The starting design is a 124-residue nanobody that sits against a largely helical patch of a secretion activating protein from Oscillatoriales. Every structure and binding outcome here is a computational estimate, and none has been measured.

Target sequence: MTQSDENFQIALKFTLKWEGGVGHPEDLGGVVNYGITQATYDTYLKNKGQGSKSVRQITQPEVEEVYYTMYWLPSKADLMVLPLAVVQFDTAVNFSVPGSIEFLQETLGGLTVDGRFGPKSQGVLEQNNNLETAQRYCQGRIDYRYQRVKTNPSQQIFLEGWLRRDRDLLGYVTQLGGGQAPVIDPPKPPNTPKPPNTETPKDSEIMDKLQQAIALLQEVAQSLKQKD

Starting nanobody: EVQLVESGGGLVQPGGSLTLSCAASGFTFSKYIVAWYRQAPGKKRELVAGISDSGVYPYMDSVKGRFTISRDNAKNSVYLQMNSLRAEDTAVYYCATADPNGFGDPEDPRYALWGQGTLVTVSS

In silico complex, binder last:
């Protein structure tokens, strides 16, 4: 087995912990199983030249192949050291493949944040393929969750769960890299609106604009994913 | 089979009351965030009330003091008691359950399950 194959199995195990569906893998009545939607499974089966099957019938080898071919390879996680590969893969699943590349480009810096992995992105990645980049990336996800609630306060009830996943990811990849988790202030609330009737804390205009731009890019990516 | 079924909607006069019910089948309801949303014609869907293992989330301002969300884990159900109803409460009311795993887009079936909705009309 290659090191990339071993890294994939480690990353998949983390991500499947979070993608187990509502309660039990079959809890969504065949709409989602192991975090795989019926639409995604239909695409996979079509690419394999097979007929339709309910996602409730998905097998473990099929789960692995779906995640490997549709998330691991397209997100370029196979080019990354283990801590960063785990973050990139989990982000590709949770946000989309283009969304994960946008998060990566924002984290690396000095790149157009366009969700397209080209030679410039590869070059900057090669110089920053390390644990510190993985940790900064996780903080970027945390900051994004707060901005999402700021732009849409009705999403407040999801914030606790989002942060639980993102903080678990940060702690996990820090241990994989042999480091200590950075001292991260728990939720950075200054620009995050609380439930309706809660005033938004003061913050700098530049940081607000940056976070809003990231949130808008993610919503566009999600809309494009829905066209599949 | 996994599903959410809303009931209890209907036509009611201003000042009246309704109880909406959301019954879950095929999964353990008590471990998830459960919320009532509503969508009036031509308006965005908005959060009305939510409940989790940690308690009740703050209500939408316009319903505070009039609406009460509650959960009955033995019946695998969540309720919205709506009192002192007003014309502006007219909407389709949706029950949704949220996956605690951190992707909370209500439109993504990986992370949220939605009922079909129940219409509440407040009219004289």
């Amino acid at each position: 087995m290659t090191q990339s194959d071993e890294n994939f199995q480690i990353a998949l195990k983390f991500t499947l912990k979070w993608e187990g569906g509502v309660g039990h893998p079959e809890d969504l009545g065949g709409v989602v199983n192991y975090g795989i939607t019926q639409a995604t499974y239909d695409t996979y089966l079509k690419n394999k030249g097979q007929g339709s099957k309910s996602v409730r019938q998905i097998t473990q080898p099929e789960v692995e192949e779906v995640y490997y071919t549709m998330y691991w390879l397209p997100s370029k996680a196979d080019l990354m050291v283990l801590p960063l590969a785990v973050v990139q893969f989990d982000t590709a699943v949770n946000f989309s493949v283009p969304g994960s590349i946008e998060f990566l480009q924002e984290t690396l810096g000095g790149l157009t944040v366009d969700g397209r992995f080209g030679p410039k992105s590869q070059g900057v990645l090669e110089q920053n393929n390390n644990l510190e980049t993985a940790q900064r990336y996780c903080q970027g996800r945390i900051d994004y969750r707060y901005q999402r609630v700021k732009t849409n306060p009705s999403q407040q009830i999801f914030l606790e769960g989002w942060l639980r996943r993102d903080r678990d990811l940060l702690g996990y990849v820090t241990q994989l890299g042999g480091g200590q988790a950075p001292v991260i202030d728990p939720p950075k609330p200054p620009n995050t609106p609380k439930p309706p009737n809660t005033e938004t804390p003061k913050d700098s205009e530049i940081m607000d604009k940056l976070q809003q731009a990231i949130a808008l890019l993610q919503e566009v990516a999600q809309s494009l994913k829905q066209k599949d | 089979e996994v599903q959410l079924v809303e009931s209890g909607g209907g036509l009611v006069q201003p000042g009246g009351s309704l109880t909406l019910s959301c019954a879950a089948s095929g999964f353990t309801f008590s471990k998830y965030i459960v919320a009532w949303y509503r969508q009036a014609p031509g308006k965005k869907r908005e959060l009305v009330a939510g409940i989790s293992d940690s308690g009740v989330y703050p209500y939408m301002d316009s319903v505070k003091g009039r609406f009460t969300i509650s959960r009955d884990n033995a019946k695998n159900s969540v309720y919205l008691q709506m009192n002192s109803l007003r014309a502006e409460d007219t909407a389709v009311y949706y029950c949704a359950t949220a996956d605690p795993n951190g992707f909370g887009d209500p439109e993504d079936p990986r992370y949220a399950l939605w009922g079909q909705g129940t219409l509440v009309t407040v009219s004289s």

Residues are numbered sequentially along each chain, not by an antibody scheme. The binder's third hypervariable loop, CDR3, makes much of the contact: Asn101 rests on target Trp18, Pro106 lies against target Gln155 and Phe158, and Tyr111 hydrogen-bonds to target Glu19 and Asn94. Binder Ile33, Leu47 and Tyr57 gather around target Ile157. Each round mutates the best nanobody so far, the incumbent.

## Round 1: Asn101 and Gly104

With Asn101→Ile and Gly104→Ile in CDR3, the variant scores below the starting design, which stays. Asn101 had leaned on target Trp18, while Gly104 grazed target Trp162. No reliable pose emerges, so it is only an inference that branched, nonpolar side chains fit this loop poorly.

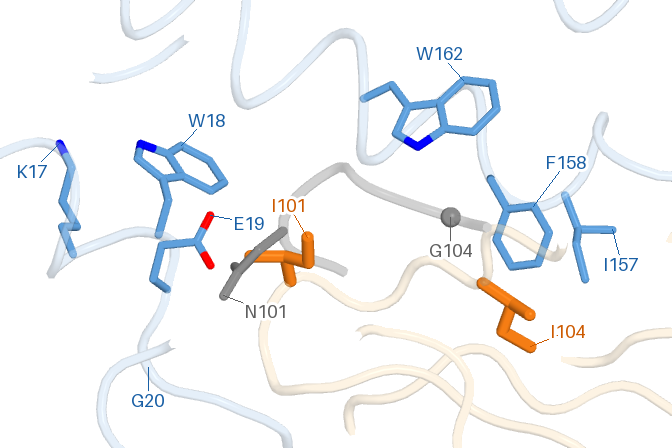
Asn101→Ile and Gly104→Ile near target Trp18 and Trp162, with old side chains gray, new ones orange and target residues blue. The close-ups each come from a single predicted structure, whose polar contacts are dashed; the text counts only contacts that most of the models share.

## Round 2: Gly102 and Asp108

Gly102→Asn and Asp108→Tyr, both in CDR3, lower predicted affinity and are dropped. Gly102 had brushed target Gly161 and Trp162, and Asp108 had no stable partner. Glycine may allow a turn that larger residues resist, but the variant cannot be placed confidently enough to tell.

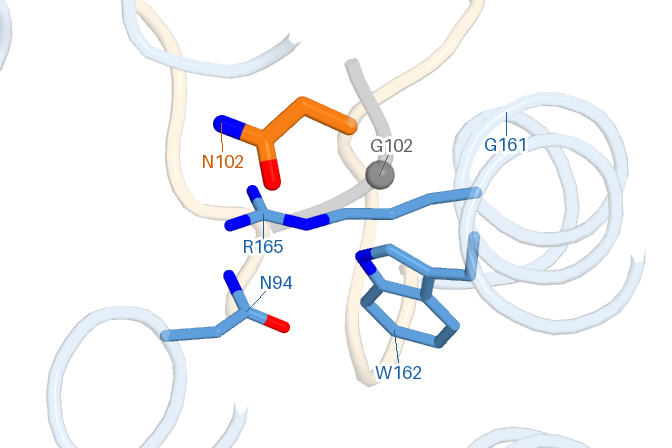
Gly102→Asn with target Asn94, Gly161, Trp162 and Arg165.

## Round 3: Ala98, Asn101 and Arg110

The predicted effect of Ala98→Phe, Asn101→Gln and Arg110→Thr in CDR3 is about neutral, so the incumbent holds. In a shifted pose, Phe98 reaches target Ile157 as well as Phe158, and Gln101 hydrogen-bonds to target Arg165. The short Thr110 gives up arginine's contacts with target Val32, Thr37 and Val93. Binder Asp105 also loses its salt bridge to target Arg148, and binder Tyr111 leaves target Glu19. Gains and losses may cancel.

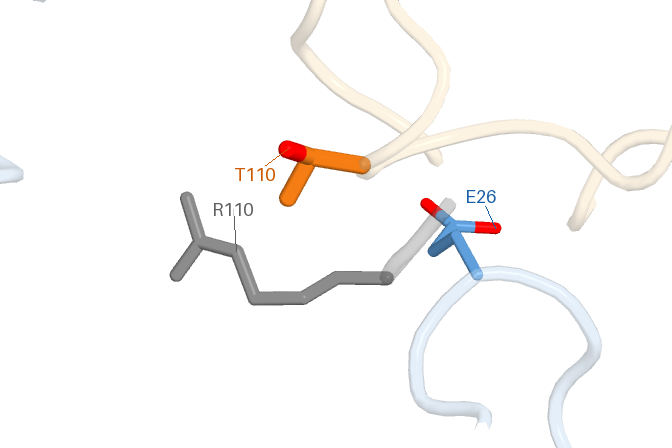
Arg110→Thr with target Glu26.

## Round 4: Ser54 and Ala112

With Ser54→Lys in CDR2 and Ala112→Thr in CDR3, predicted affinity rises, giving a new incumbent. Neither old residue had a stable contact. Now the pose shifts, Lys54 just reaches target Glu160, and Thr112 brushes target Val22. Opposite charges may help, but such faint contacts do not explain the gain.

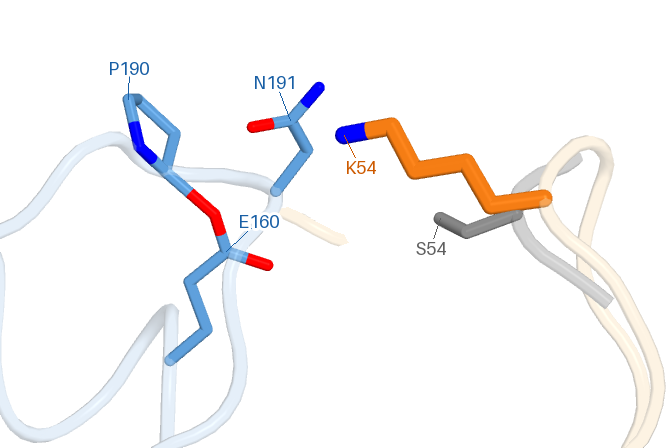
Ser54→Lys with target Glu160, Pro190 and Asn191.

## Round 5: Lys31 and Glu107

Lys31→Asp in CDR1 and Glu107→Arg in CDR3 score far below the incumbent and are discarded. Lys31 had formed a salt bridge with target Asp27, whereas Glu107 had no regular partner. Setting one acid opposite another plausibly causes repulsion, though the variant has no dependable pose to confirm it.

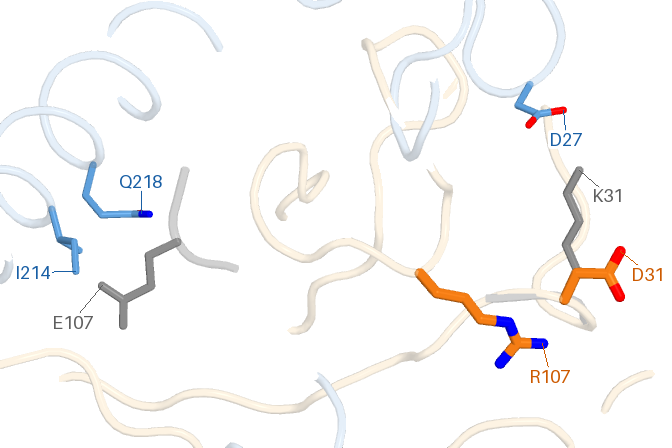
Lys31→Asp and Glu107→Arg with target Asp27, Ile214 and Gln218.

## Round 6: Gly102 and Arg110

The CDR3 pair Gly102→Arg and Arg110→Asp has a negative predicted effect and is not kept. Arg102 gains a salt bridge to target Glu19, but the pose moves and binder Tyr111 loses its hydrogen bond to that same glutamate. Asp110 also forfeits arginine's bond to the backbone of target Val93. The new salt bridge apparently does not repay these losses.

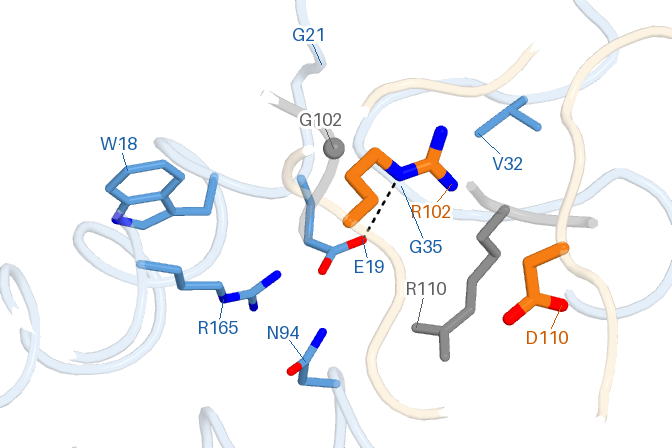
Gly102→Arg and Arg110→Asp with target Glu19, Gly35 and Asn94.

## Round 7: Tyr32 and Phe103

After Tyr32→Ala in CDR1 and Phe103→Tyr in CDR3, predicted affinity falls, and the incumbent stays. Tyr103 keeps the ring's packing against target Trp18 and Arg165 and adds hydrogen bonds to the target backbone at Trp18 and Gly20. Ala32, however, cannot make tyrosine's hydrogen bond to target Asp27. That loss, or the accompanying shift in pose, may outweigh the additions.

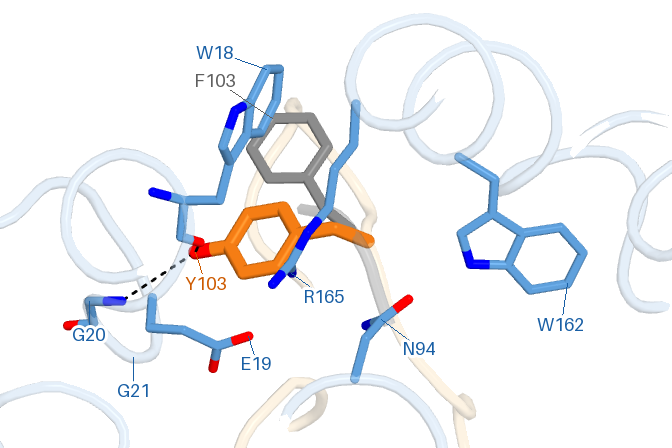
Phe103→Tyr with target Trp18, Glu19, Gly20 and Arg165.

## Round 8: Ala98 and Phe103

Ala98→Leu and Phe103→Pro in CDR3 score above the incumbent and carry forward. Leucine packs against target Phe158, which alanine had scarcely reached. Pro103 trades the aromatic contacts for packing on target Asn94 and a backbone hydrogen bond to target Arg148, and the pose adjusts. Fuller hydrophobic contact and a stiffer loop could both contribute.

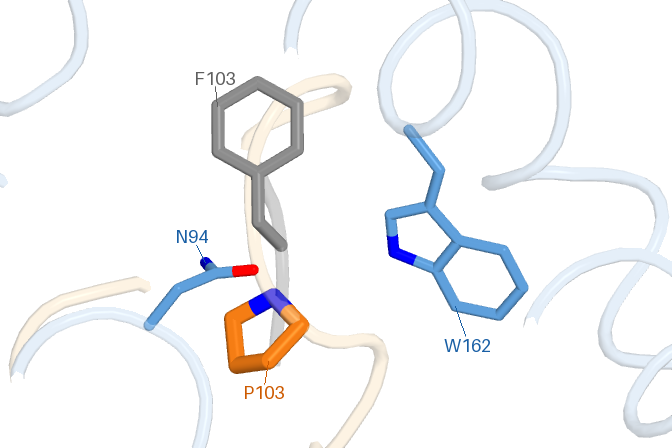
Phe103→Pro with target Asn94 and Trp162.

## Round 9: Gly26 and Asn101

Gly26→Lys in CDR1 and Asn101→Leu in CDR3 reduce predicted affinity, so neither stays. Lys26 finds no lasting partner where glycine had grazed target Asp27. Leu101 keeps the contact with target Trp18 and adds target Val22 and Gly161, while binder Arg110 loses a hydrogen bond to target Tyr71. Broader packing does not guarantee a better prediction.

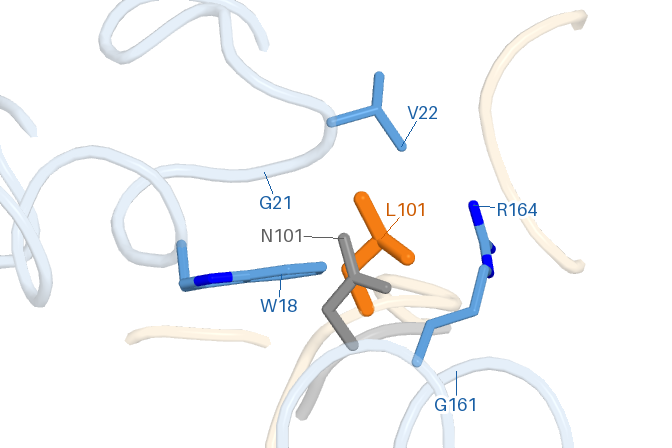
Asn101→Leu with target Trp18, Val22 and Gly161.

## Round 10: Asp99 and Thr112

With Asp99→Ser and Thr112→Ala in CDR3, the variant scores about level with the incumbent, which remains. Position 99 swaps glancing contacts with target Gly21 and Phe158 for one with target His24, and Ala112 just meets target Glu26. Although the pose shifts, both side chains seem peripheral.

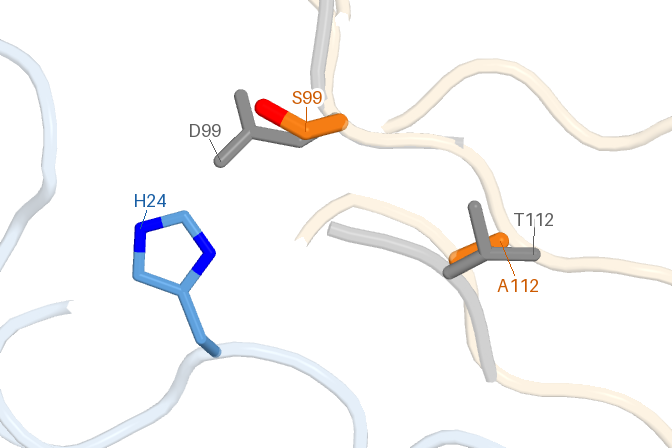
Asp99→Ser and Thr112→Ala with target His24.

## Round 11: Tyr32 and Tyr57

The predicted effect of Tyr32→Val in CDR1 and Tyr57→Lys in CDR2 is positive, and the variant takes over. The tyrosines had contacted target Val22 and Ile157, respectively, yet neither replacement has a steady partner. Any benefit is probably indirect: as the nanobody resettles, its Ile33 meets target Phe158 and its Pro58 meets target Ile157.

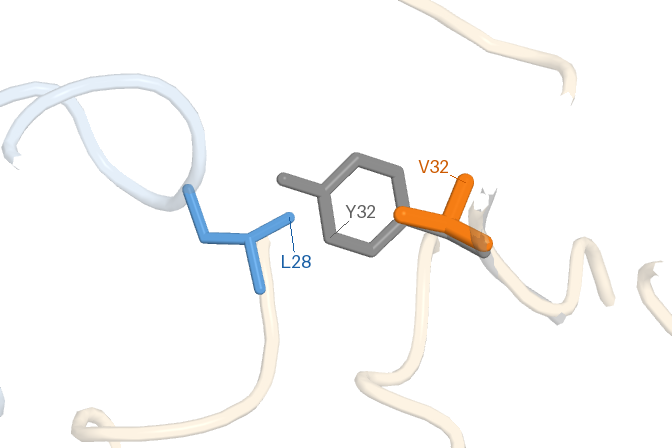
Tyr32→Val with target Leu28.

## Round 12: Leu98, Pro109 and Tyr111

With Leu98→Ile, Pro109→Glu and Tyr111→Ile in CDR3, predicted affinity falls steeply, and all are dropped. Leu98 had covered target Phe158, Pro109 had rested on target Thr37, and Tyr111 had hydrogen-bonded to target Glu19. An isoleucine side chain cannot supply that bond, but with three mutations and no trustworthy pose, the cause stays open.

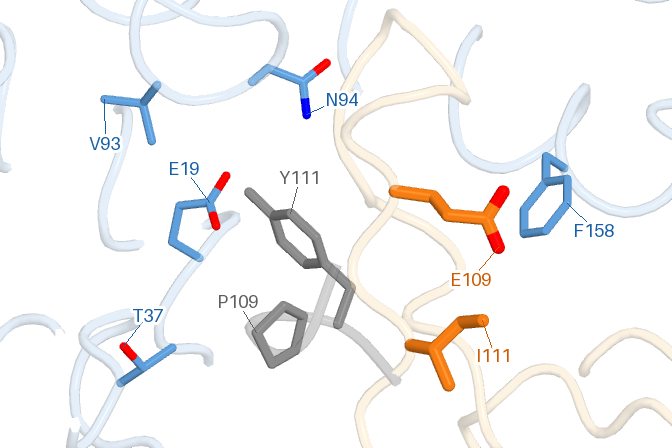
Pro109→Glu and Tyr111→Ile with target Glu19, Thr37 and Asn94.

## Round 13: Asn101 and Pro106

Asn101→Ser and Pro106→Gly in CDR3 score below the incumbent and are set aside. Ser101 still touches target Trp18 and bonds through its backbone to target Asn94, but loses the backbone bond to target Arg165 as the pose shifts. Position 106 has no stable contact before or after, so any cost there might come from a floppier loop.

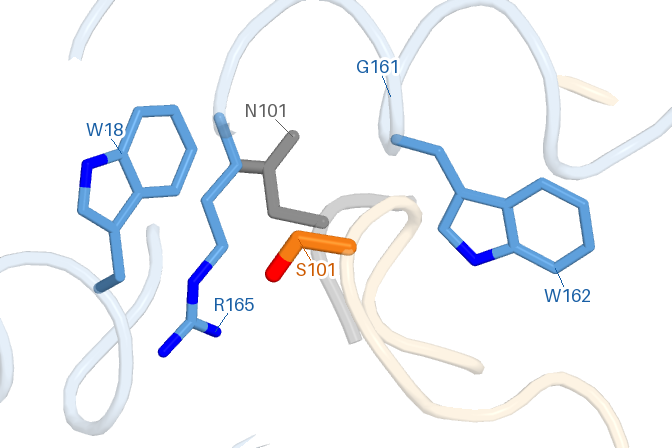
Asn101→Ser with target Trp18, Trp162 and Arg165.

## Round 14: Asn101 and Tyr111

Asn101→Pro and Tyr111→Phe in CDR3 have a strongly negative predicted effect, leaving the incumbent in place. Asn101 had made backbone hydrogen bonds to target Asn94 and Arg165, a geometry proline might distort. Phenylalanine lacks the hydroxyl that Tyr111 offered target Glu19. Either could matter, and the variant's pose is too uncertain to decide.

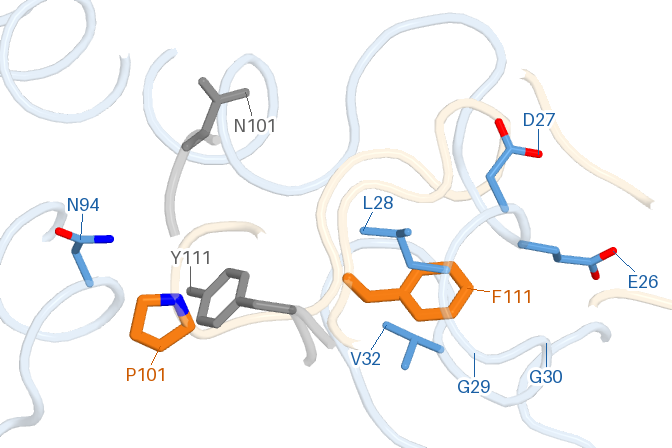
Asn101→Pro and Tyr111→Phe with target Asp27, Leu28, Val32 and Asn94.

## Round 15: Val32, Lys54 and Pro58

Val32→Tyr in CDR1, with Lys54→Ser and Pro58→Gly in CDR2, raises predicted affinity, and all three are kept. The restored Tyr32 lies against target Leu28, and the restored Ser54 hydrogen-bonds to target Glu160, where lysine had only packed.

Gly58 gives up proline's packing on target Ile157, but in the shifted pose its neighbors gain backbone hydrogen bonds: Lys57 to target Gln156, and Tyr59 to target Ser154. Glycine may let this stretch lie closer to the target, although it is not tested alone.

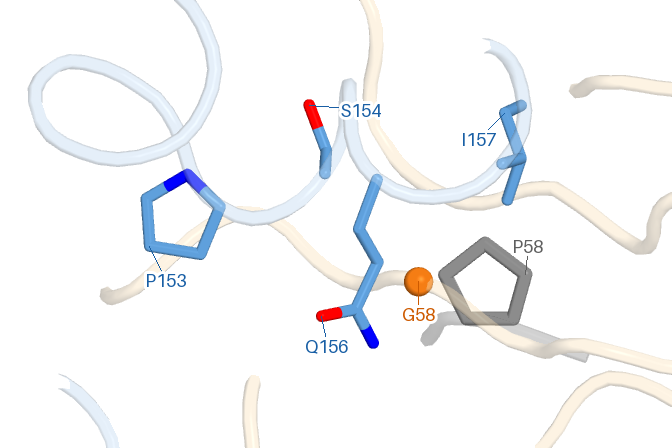
Pro58→Gly with target Pro153, Ser154, Gln156 and Ile157.

## Round 16: Lys57, Leu98 and Pro106

Lys57→Ile in CDR2, with Leu98→Ile and Pro106→Gly in CDR3, scores far below the incumbent, which stands. Ile57 keeps the backbone bond to target Gln156, and Ile98 still meets target Phe158. Pro106, though, had been nestled among target Arg148, Gln155, Phe158 and Trp162, and glycine merely skims the tryptophan. Emptying this pocket is a likely cost, but the pose also moves and the isoleucines may share the blame.

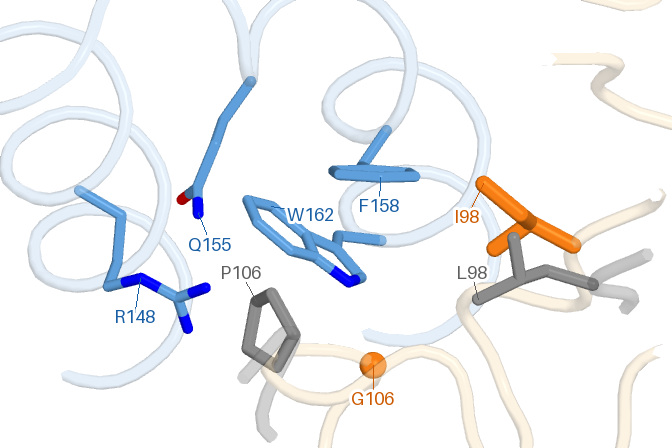
Pro106→Gly and Leu98→Ile with target Arg148, Gln155, Phe158 and Trp162.

## What the predictions favor

The best design overall comes from round 15. It scores far above the start, has a confidently predicted interface, and carries Tyr57→Lys, Pro58→Gly, Ala98→Leu, Phe103→Pro and Ala112→Thr.

Final nanobody: EVQLVESGGGLVQPGGSLTLSCAASGFTFSKYIVAWYRQAPGKKRELVAGISDSGVKGYMDSVKGRFTISRDNAKNSVYLQMNSLRAEDTAVYYCATLDPNGPGDPEDPRYTLWGQGTLVTVSS

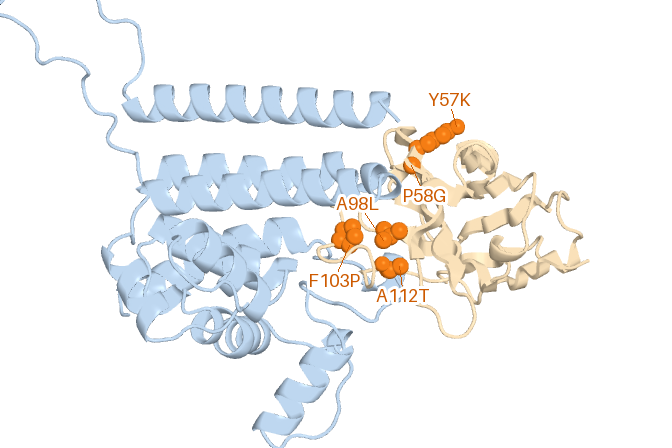
The final complex, with the target pale blue, the binder pale orange and side chains that differ from the start as orange spheres.

Because the mutations come in groups, preferences at single positions are inferences. The predictions favor a hydrophobic cover over target Ile157 and Phe158, supplied by binder Ile33, Leu47, Leu98, Pro103 and Pro106. Beside it, they favor a CDR2 whose backbone can bond to target Ser154 and Gln156, with glycine at binder position 58 and a polar residue at 54 facing target Glu160.

On the polar side, they favor a hydroxyl-bearing binder Tyr111 and a positive binder Arg110 at target Glu19, although round 3 suggests their contacts can be traded for others. Binder position 101 seems to suit an amide: asparagine meets target Trp18 and Arg164, and glutamine is the only replacement seen without a predicted loss.

The modelled outcomes argue against an acid at binder position 31 opposite target Asp27, larger residues at binder Gly102, glycine in place of binder Pro106, and nonpolar replacements for binder Asn101 or Tyr111.